Designing a minibinder for a Streptomyces SUKH-3 protein

A tryptophan sits on a loop of our target, a SUKH-3 domain-containing protein from an unclassified Streptomyces. Its broad ring follows a phenylalanine and precedes two glutamates, putting oily surface right beside negative charge.

The target sequence: MTGPWRRSREWVDARFTEGGWYPGRDIGEAALARLAGPMTAAYREDGRYGMELFPAAAAFLREHAEVALRLGARPSDRLVFSPHLVHRSAAAAAAELARGLGRRVFTIGYDADEGAVFYIDEDGRFFYEFWEELHFVGGDKYEAFGGPVFGGPDAEDFYTAAPAPR

The starting minibinder, 69 residues long: RRILYRFLDRLRRDAVRRREIRLPNQTILILVDAKGNIWILVFEDGYVTIFLRKANGQVSPRTYELDPR

Predicted complex (target, then binder):
Amino acid sequence: MTGPWRRSREWVDARFTEGGWYPGRDIGEAALARLAGPMTAAYREDGRYGMELFPAAAAFLREHAEVALRLGARPSDRLVFSPHLVHRSAAAAAAELARGLGRRVFTIGYDADEGAVFYIDEDGRFFYEFWEELHFVGGDKYEAFGGPVFGGPDAEDFYTAAPAPR
Amino acid sequence: RRILYRFLDRLRRDAVRRREIRLPNQTILILVDAKGNIWILVFEDGYVTIFLRKANGQVSPRTYELDPR
Repeated sequence: MTGPWRRSREWVDARFTEGGWYPGRDIGEAALARLAGPMTAAYREDGRYGMELFPAAAAFLREHAEVALRLGARPSDRLVFSPHLVHRSAAAAAAELARGLGRRVFTIGYDADEGAVFYIDEDGRFFYEFWEELHFVGGDKYEAFGGPVFGGPDAEDFYTAAPAPR
Repeated sequence: RRILYRFLDRLRRDAVRRREIRLPNQTILILVDAKGNIWILVFEDGYVTIFLRKANGQVSPRTYELDPR
């Protein structure tokens, strides 16, 4: 195998559909404003930059907000695209990521079980933060959620390959 | 637990110093990274607790239930 492992787009769509997504989904401007507003306010309160909801983040959230994506075998192992429920402290991590990338980022949700916070940037790239470290996940929805981290056999084997030391 | 396991693997891989302490009911792994952070991983049957000690303070520990066998 010479390239990274990746699930089909159909596989990713099925996973998102299980969580409430469907093609053409659009929650509308009023709902988008309500769901993104608390995080926009957190950015403003942080003082490092005021941020408007840029097009890539707005488009992603209009289609996917409040969808729940299973990330593993445990039912609690879920990513929920509910930026309004992410703790306001995520604004500091977002500001630092934006500075390092040279691109704006927006908080899009969190993994409730592991506590990772997820972000999208202006170019539609996906990242998560875990234990104060920022990780690139993929260049679009399908690379991110159908790629090696969340969709691949290596991801399934991670928990069997990370044994407790004896 | 894909995020956790990737993280633990990377901590072990990137550590510049490490020490393992085996006790009857737990294993403690102490890792120092290139930035001088000290990571303490306490493995007890089915769980891992992660402690981070930074030069300017300690981050609150978190405990994770590992996947069943």

However plausible they seem, all the structures and binding effects here are computed, not measured. Residues numbered up to 69 below belong to the binder, and those with higher numbers belong to the target.

In the starting design, the first helix lays Ile3, Leu4 and Phe7 against the target's Phe130, while strands carrying Trp39, Ile50, Leu52, Val59, Arg62 and Tyr64 meet that tryptophan, Trp131. Each variant makes several replacements in the running best at once, so explanations of its outcome are inferences.

Arg13 to Glu with Ser60 to Lys is likely a wash. Position 13, on the helix, has no lasting target contact in either form. On the fifth strand, Ser60 only grazes Trp131, whereas lysine forms a salt bridge with Glu132. Arg62 gains hydrogen bonds too, but Val59 leaves Trp131, perhaps offsetting the gains. The starting design stays.

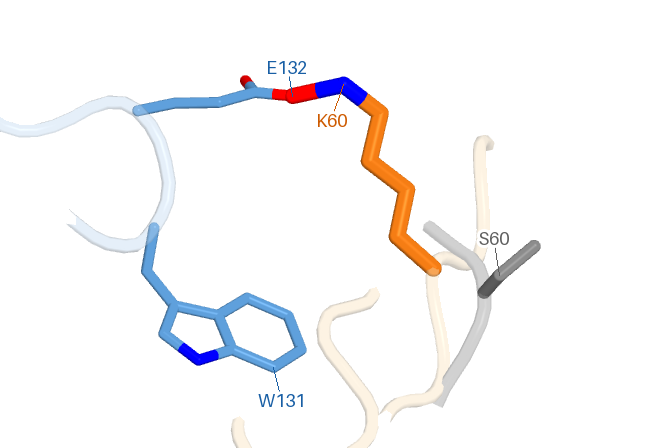
Ser60 to Lys beside Trp131 and Glu132, with the old side chain gray, the new one orange and the target's residues blue. The close-ups each come from a single predicted structure, whose polar contacts are dashed; the discussion ignores those that don't recur across predictions.

Next come Arg1 to His, Val59 to Tyr and Arg62 to Leu. Predicted outcome: loss of affinity. At the tip of the chain, histidine trades a salt bridge with Asp113 for hydrogen bonds to it and Arg74. Both strand positions still rest on Trp131, and Tyr59 adds a hydrogen bond to Glu132, so the contacts offer no clear explanation.

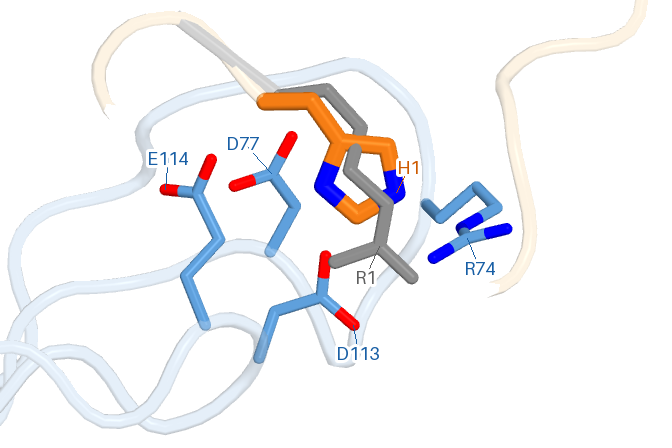
Arg1 to His among Arg74, Asp77, Asp113 and Glu114.

With Arg1 to Met, Ser60 to Met and Pro61 to Val, the design is predicted to bind better. Met1 gives up the Asp113 salt bridge but removes a positive side chain from beside the positive Arg74. Met60 lies against Trp131 and Glu132, offering more surface than serine, and Val61 just reaches the ring. Less repulsion and fuller packing may both help. This becomes the running best.

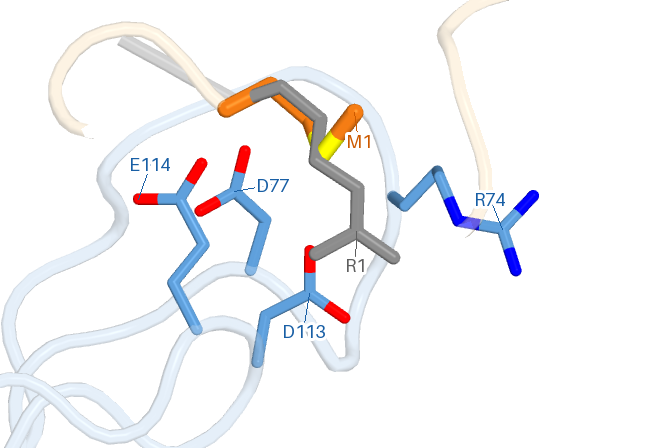
Arg1 to Met among Arg74, Asp77, Asp113 and Glu114.

Combining Asp9 to His, Leu52 to Lys and Glu65 to Gln is a computed gain for binding. Lysine suits its place on the fourth strand: its hydrocarbon stem keeps leucine's contact with Trp131 while its charged tip pairs with Glu132. His9 brushes Phe158, and Gln65 exchanges a salt bridge with Arg74 for a backbone hydrogen bond. The binder also shifts, further blurring the credit. All three replacements carry forward.

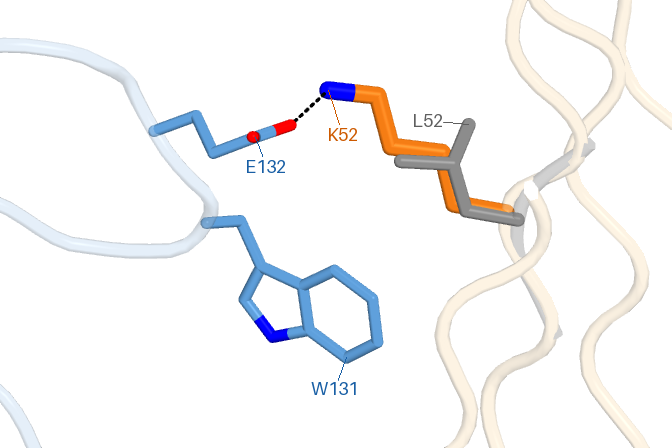
Leu52 to Lys beside Trp131 and Glu132, with the old binder overlaid on the new pose.

Asp14 to Glu with Met60 to Leu gives a better predicted binder than the running best. Position 14 makes no steady contact before or after, and leucine covers Trp131 and Glu132 as methionine does. Elsewhere, Arg2 gains a backbone hydrogen bond to Glu114 while two polar links to Arg74 disappear. The cause is not evident from these contacts. Both replacements join the running best.

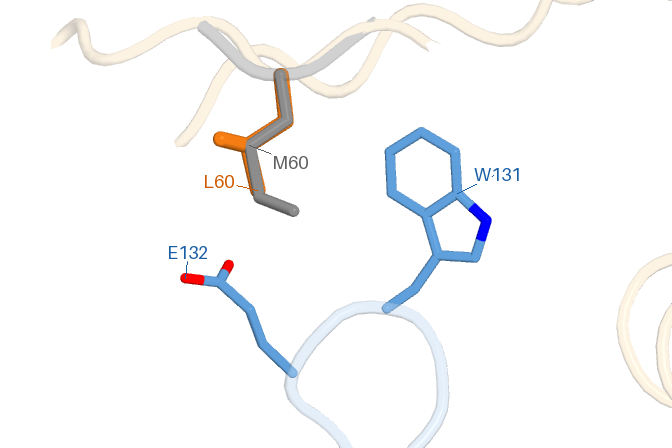
Met60 to Leu beside Trp131 and Glu132.

The set of Met1 to Arg, Trp39 to Phe and Gln65 to Glu is likely a setback. Arg1 recovers its bridge to Asp113, along with its awkward closeness to Arg74, and Glu65 pairs with Arg74 again. On the third strand, the smaller Phe39 loses Trp131 and only skims Glu133. The added salt bridges apparently cannot cover the costs.

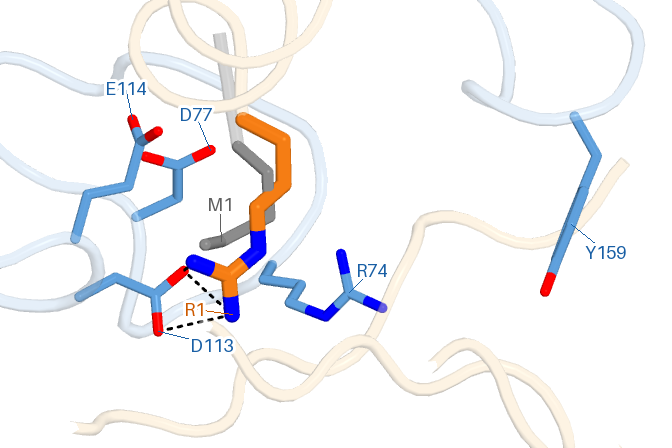
Met1 to Arg with Arg74, Asp77, Asp113 and Glu114.

For Leu4 to Val with Tyr5 to Val, the prediction is a loss of affinity. Val4 keeps its contacts with Glu114 and Phe130, and Val5 settles on Tyr159, which tyrosine hardly touches. However, Met1 and Arg2 lose hydrogen bonds. Valine branches close to the backbone and is a poor helix former, so two in a row may unsettle the first turn.

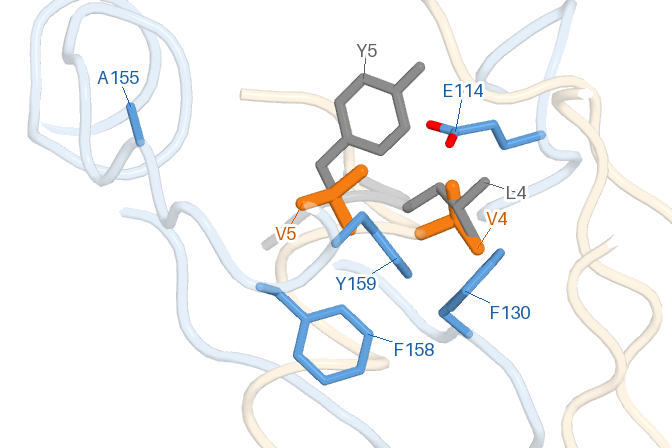
Leu4 to Val and Tyr5 to Val with Glu114, Phe130, Ala155, Phe158 and Tyr159.

With Leu8 to Lys, Arg22 to Val and Lys54 to Arg, the modelled interface binds far worse. Lys8 gives up leucine's contact with Phe158, and the binder shifts, with His9 leaving Phe158 and Arg6 leaving Val149. Arg54 keeps the salt bridge to Glu132 but not the packing, while position 22 stays off the interface. A loosened helix is one plausible cause.

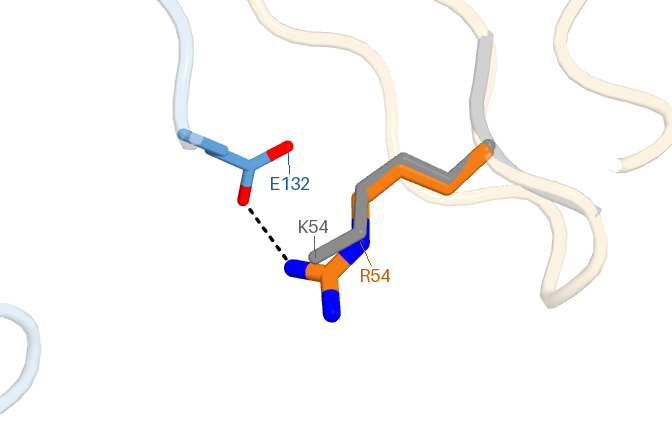
Lys54 to Arg beside Glu132, with the old binder overlaid on the new pose.

Lys54 to Arg with Asp67 to Glu is a predicted loss for binding. Again Arg54 pairs with Glu132 without lying against it as lysine does. In the tail, Glu67 swaps packing on Ala73 for a hydrogen bond to its backbone and remains near the negative Asp77. Both replacements preserve charge, which suggests that shape and reach matter too.

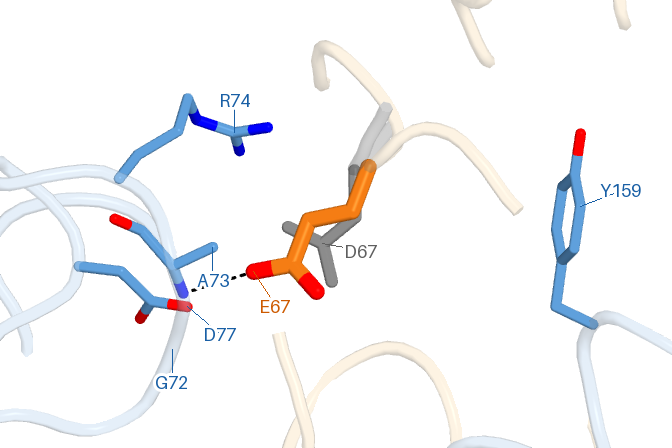
Asp67 to Glu with Gly72, Ala73, Arg74 and Asp77.

Gln65 to Tyr with Pro68 to Tyr is expected to make a worse binder than the running best. Tyr65 retains little of glutamine's contact with Arg74, and position 68 goes from grazing Arg74 to resting on Ala162. The binder moves and Leu8 parts from Phe158, so accommodating two bulky rings may come at the helix's expense.

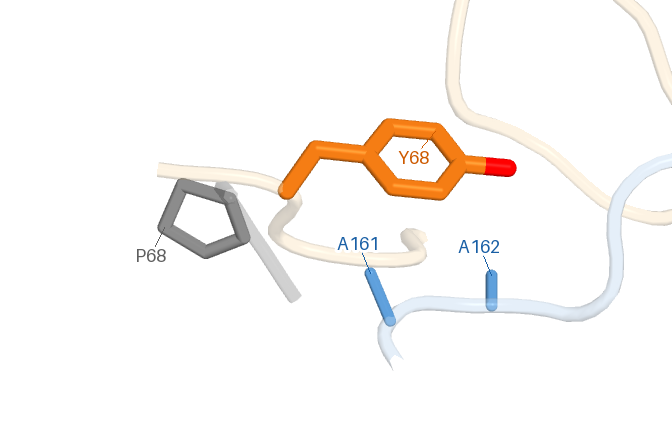
Pro68 to Tyr near Ala161 and Ala162, with the old binder overlaid on the new pose.

Together, Trp39 to Val, Arg62 to Ile and Gln65 to Asp are likely a major setback. The variant cannot be placed reliably on the target, so its contacts are unknown. In the running best, Trp39 and Arg62 both press on Trp131, Arg62 hydrogen bonds to the backbone of Ala112 and Asp113, and Gln65 leans on Arg74. Shorter side chains probably cannot maintain that arrangement.

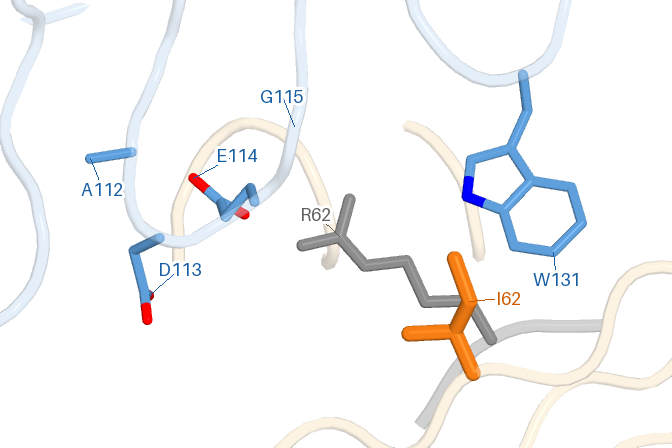
Arg62 to Ile with Ala112, Asp113, Glu114, Gly115 and Trp131.

Next come Phe43 to Val, Tyr64 to Ile and Asp67 to Ile. Predicted outcome: a large loss of affinity. Again no trustworthy complex emerges. Beforehand, Phe43 only brushes Pro163 and Asp67 rests on Ala73, but Tyr64 lies against Glu114 and Phe130 and hydrogen bonds to Trp131. Losing its ring and hydroxyl is a natural suspect, though the other replacements may contribute.

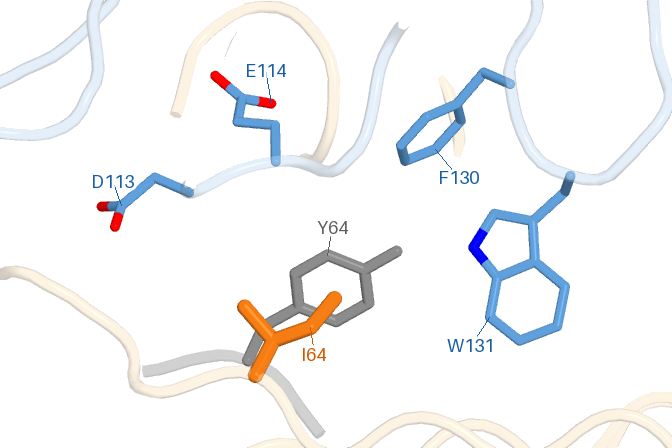
Tyr64 to Ile with Asp113, Glu114, Phe130 and Trp131, the variant overlaid on the earlier design's pose.

With Arg10 to Glu and Pro68 to Thr, the design is computed to bind worse. Arg10 reaches from the helix to form a salt bridge with Glu133, which a negative glutamate cannot do. Thr68 loses proline's faint touch on Arg74, and Leu8 slips off Phe158. Reversing a charge beside an acidic patch is the simplest reading.

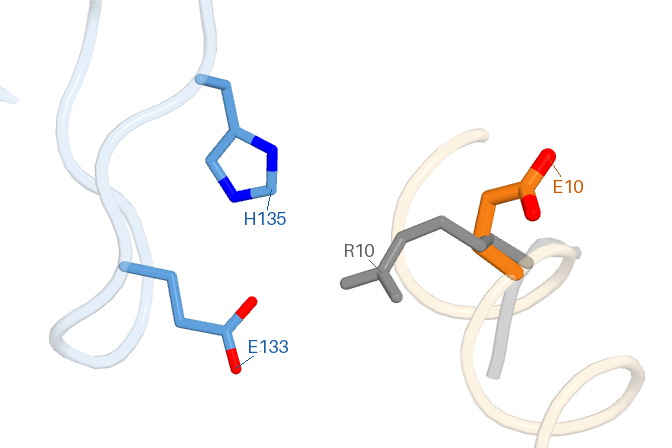
Arg10 to Glu near Glu133 and His135.

Combining Met1 to Arg, Arg12 to Ile and Asp67 to Ser is a modelled loss for binding. Arg1 bridges to Asp113 but sits near Arg74 and drops methionine's contacts with Asp77 and Glu114. Ile12 keeps little of arginine's packing on Pro163, and Ser67 lets go of Ala73. The binder also shifts, so the damage may be spread across several places.

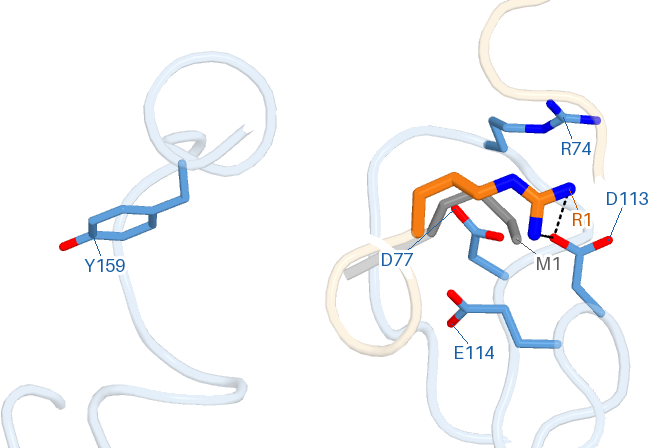
Met1 to Arg with Arg74, Asp77, Asp113 and Glu114.

Phe7 to Arg with Phe43 to Leu gives a weaker predicted binder than the running best. Phe7 spans Phe130 and Trp131. Arginine keeps the first and gains a salt bridge to Glu133, but loses the tryptophan, while Leu43 gives up only a marginal contact with Pro163. An aromatic ring may serve position 7 better than another charge pair.

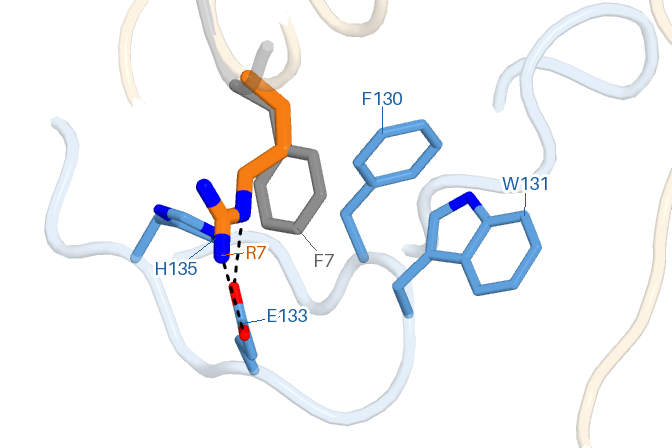
Phe7 to Arg with Phe130, Trp131, Glu133 and His135.

Ile3 to Pro with Lys52 to Ala is likely a severe setback. The variant has no dependable placement, leaving only the old contacts as a guide. Ile3 nestles among Leu71, Ala116, Phe118, Tyr128 and Phe130, with a backbone hydrogen bond to Glu114. Proline has a different shape and no amide hydrogen to donate. Alanine, meanwhile, lacks the reach and charge that let Lys52 engage Trp131 and Glu132.

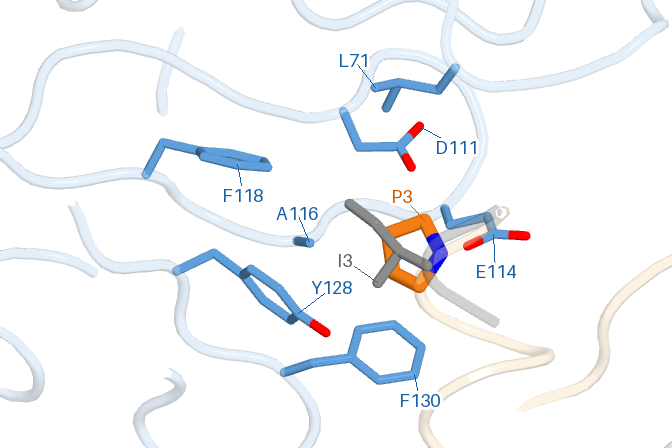
Ile3 to Pro with Leu71, Glu114, Ala116, Phe118, Tyr128 and Phe130.

With Met1 to Arg, Arg62 to Met and Asp67 to Ser, the interface is expected to bind worse. Arg1 loses methionine's contacts and approaches Arg74, this time with no compensating salt bridge. Met62 still covers Trp131 but cannot supply arginine's hydrogen bonds to the backbone of Ala112 and Asp113, and Ser67 leaves Ala73. Any of the three could contribute.

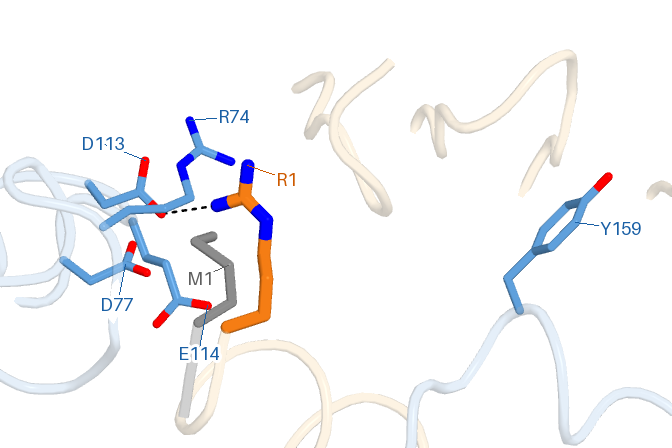
Met1 to Arg with Arg74, Asp77, Asp113 and Glu114.

Arg6 to Asn with Trp39 to Phe is a large predicted loss for binding. The short asparagine scarcely reaches Val149, where arginine lies snugly, and Phe39 again fails to hold Trp131. Arg2 also loses hydrogen bonds to Glu114 and Gly152. Thinning the packing on helix and strand together may explain the size of the drop.

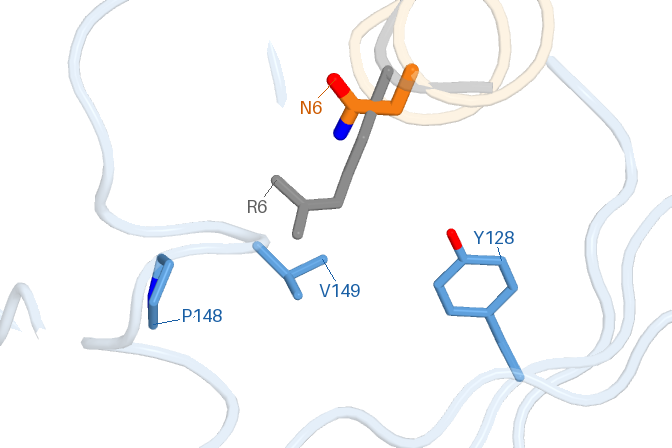
Arg6 to Asn with Tyr128, Pro148 and Val149.

Met1 to Thr with Leu4 to Lys is modelled as a far worse binder than the running best. Thr1 loses Asp77 and Glu114 and merely grazes Asp113. Lys4 gains salt bridges with Asp77, Asp111 and Glu114 but abandons Phe130, and the binder shifts, with Arg2 losing Phe150 and Gly152. Charged groups must shed water to pair, so those bridges may not repay the lost packing.

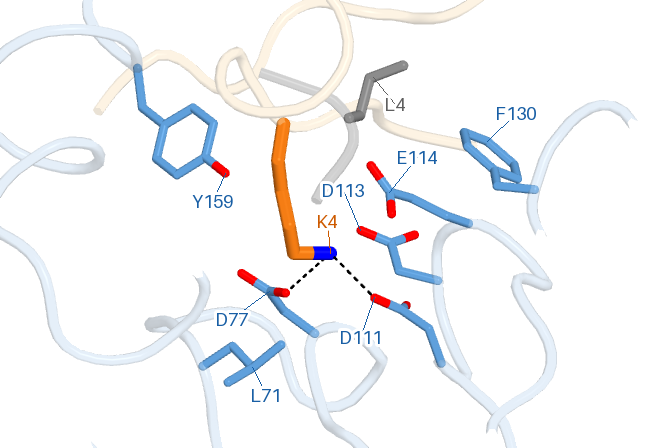
Leu4 to Lys with Leu71, Asp77, Asp111, Glu114 and Phe130.

The best design overall is the one completed by Asp14 to Glu and Met60 to Leu. It is predicted to bind far better than the start, through a confidently modelled interface, and its new residues are Met1, His9, Glu14, Lys52, Leu60, Val61 and Gln65.

Its sequence: MRILYRFLHRLRREAVRRREIRLPNQTILILVDAKGNIWILVFEDGYVTIFKRKANGQVLVRTYQLDPR

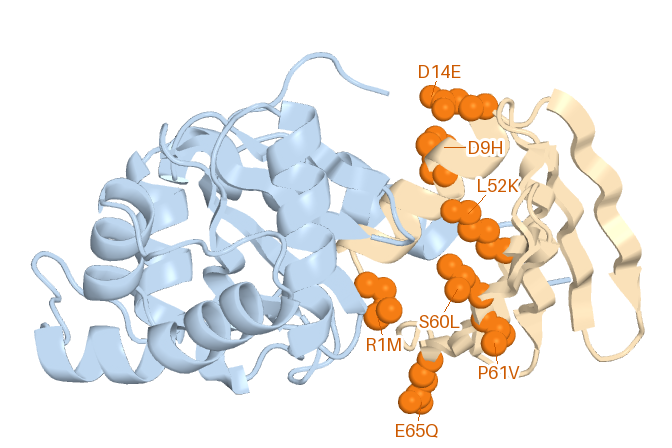
The final complex, with the target pale blue, the binder pale orange and side chains that differ from the start as orange spheres.

Although no replacement is tested alone, the predictions favor a binder that surrounds the target's Trp131. That means aromatic rings at Phe7, Trp39 and Tyr64, aliphatic bulk at Ile50 and Leu60, and long side chains at Lys52 and Arg62 that pack with their stems and bond with their tips. The neighboring Glu132 and Glu133 are best met by positive charge, supplied by Lys52, Lys54 and Arg10.

The predictions also favor a well-seated helix, with Ile3 in its hydrophobic pocket, Leu4 on Phe130, the long Arg6 on Val149, Leu8 on Phe158, and the first turn's backbone bonded to Glu114. At position 1, near Arg74, designs with neutral methionine fare best. They disfavor variants that shrink Trp39 or Tyr64, strip Arg62 of its hydrogen bonds, reverse the charge of Arg10, or put proline or paired valines in the first turn. Trading a packed hydrophobic side chain for a charged one also accompanies weaker predicted binding, even when new salt bridges form. The variant with Lys52 shows the favored alternative, adding the salt bridge while keeping the packing.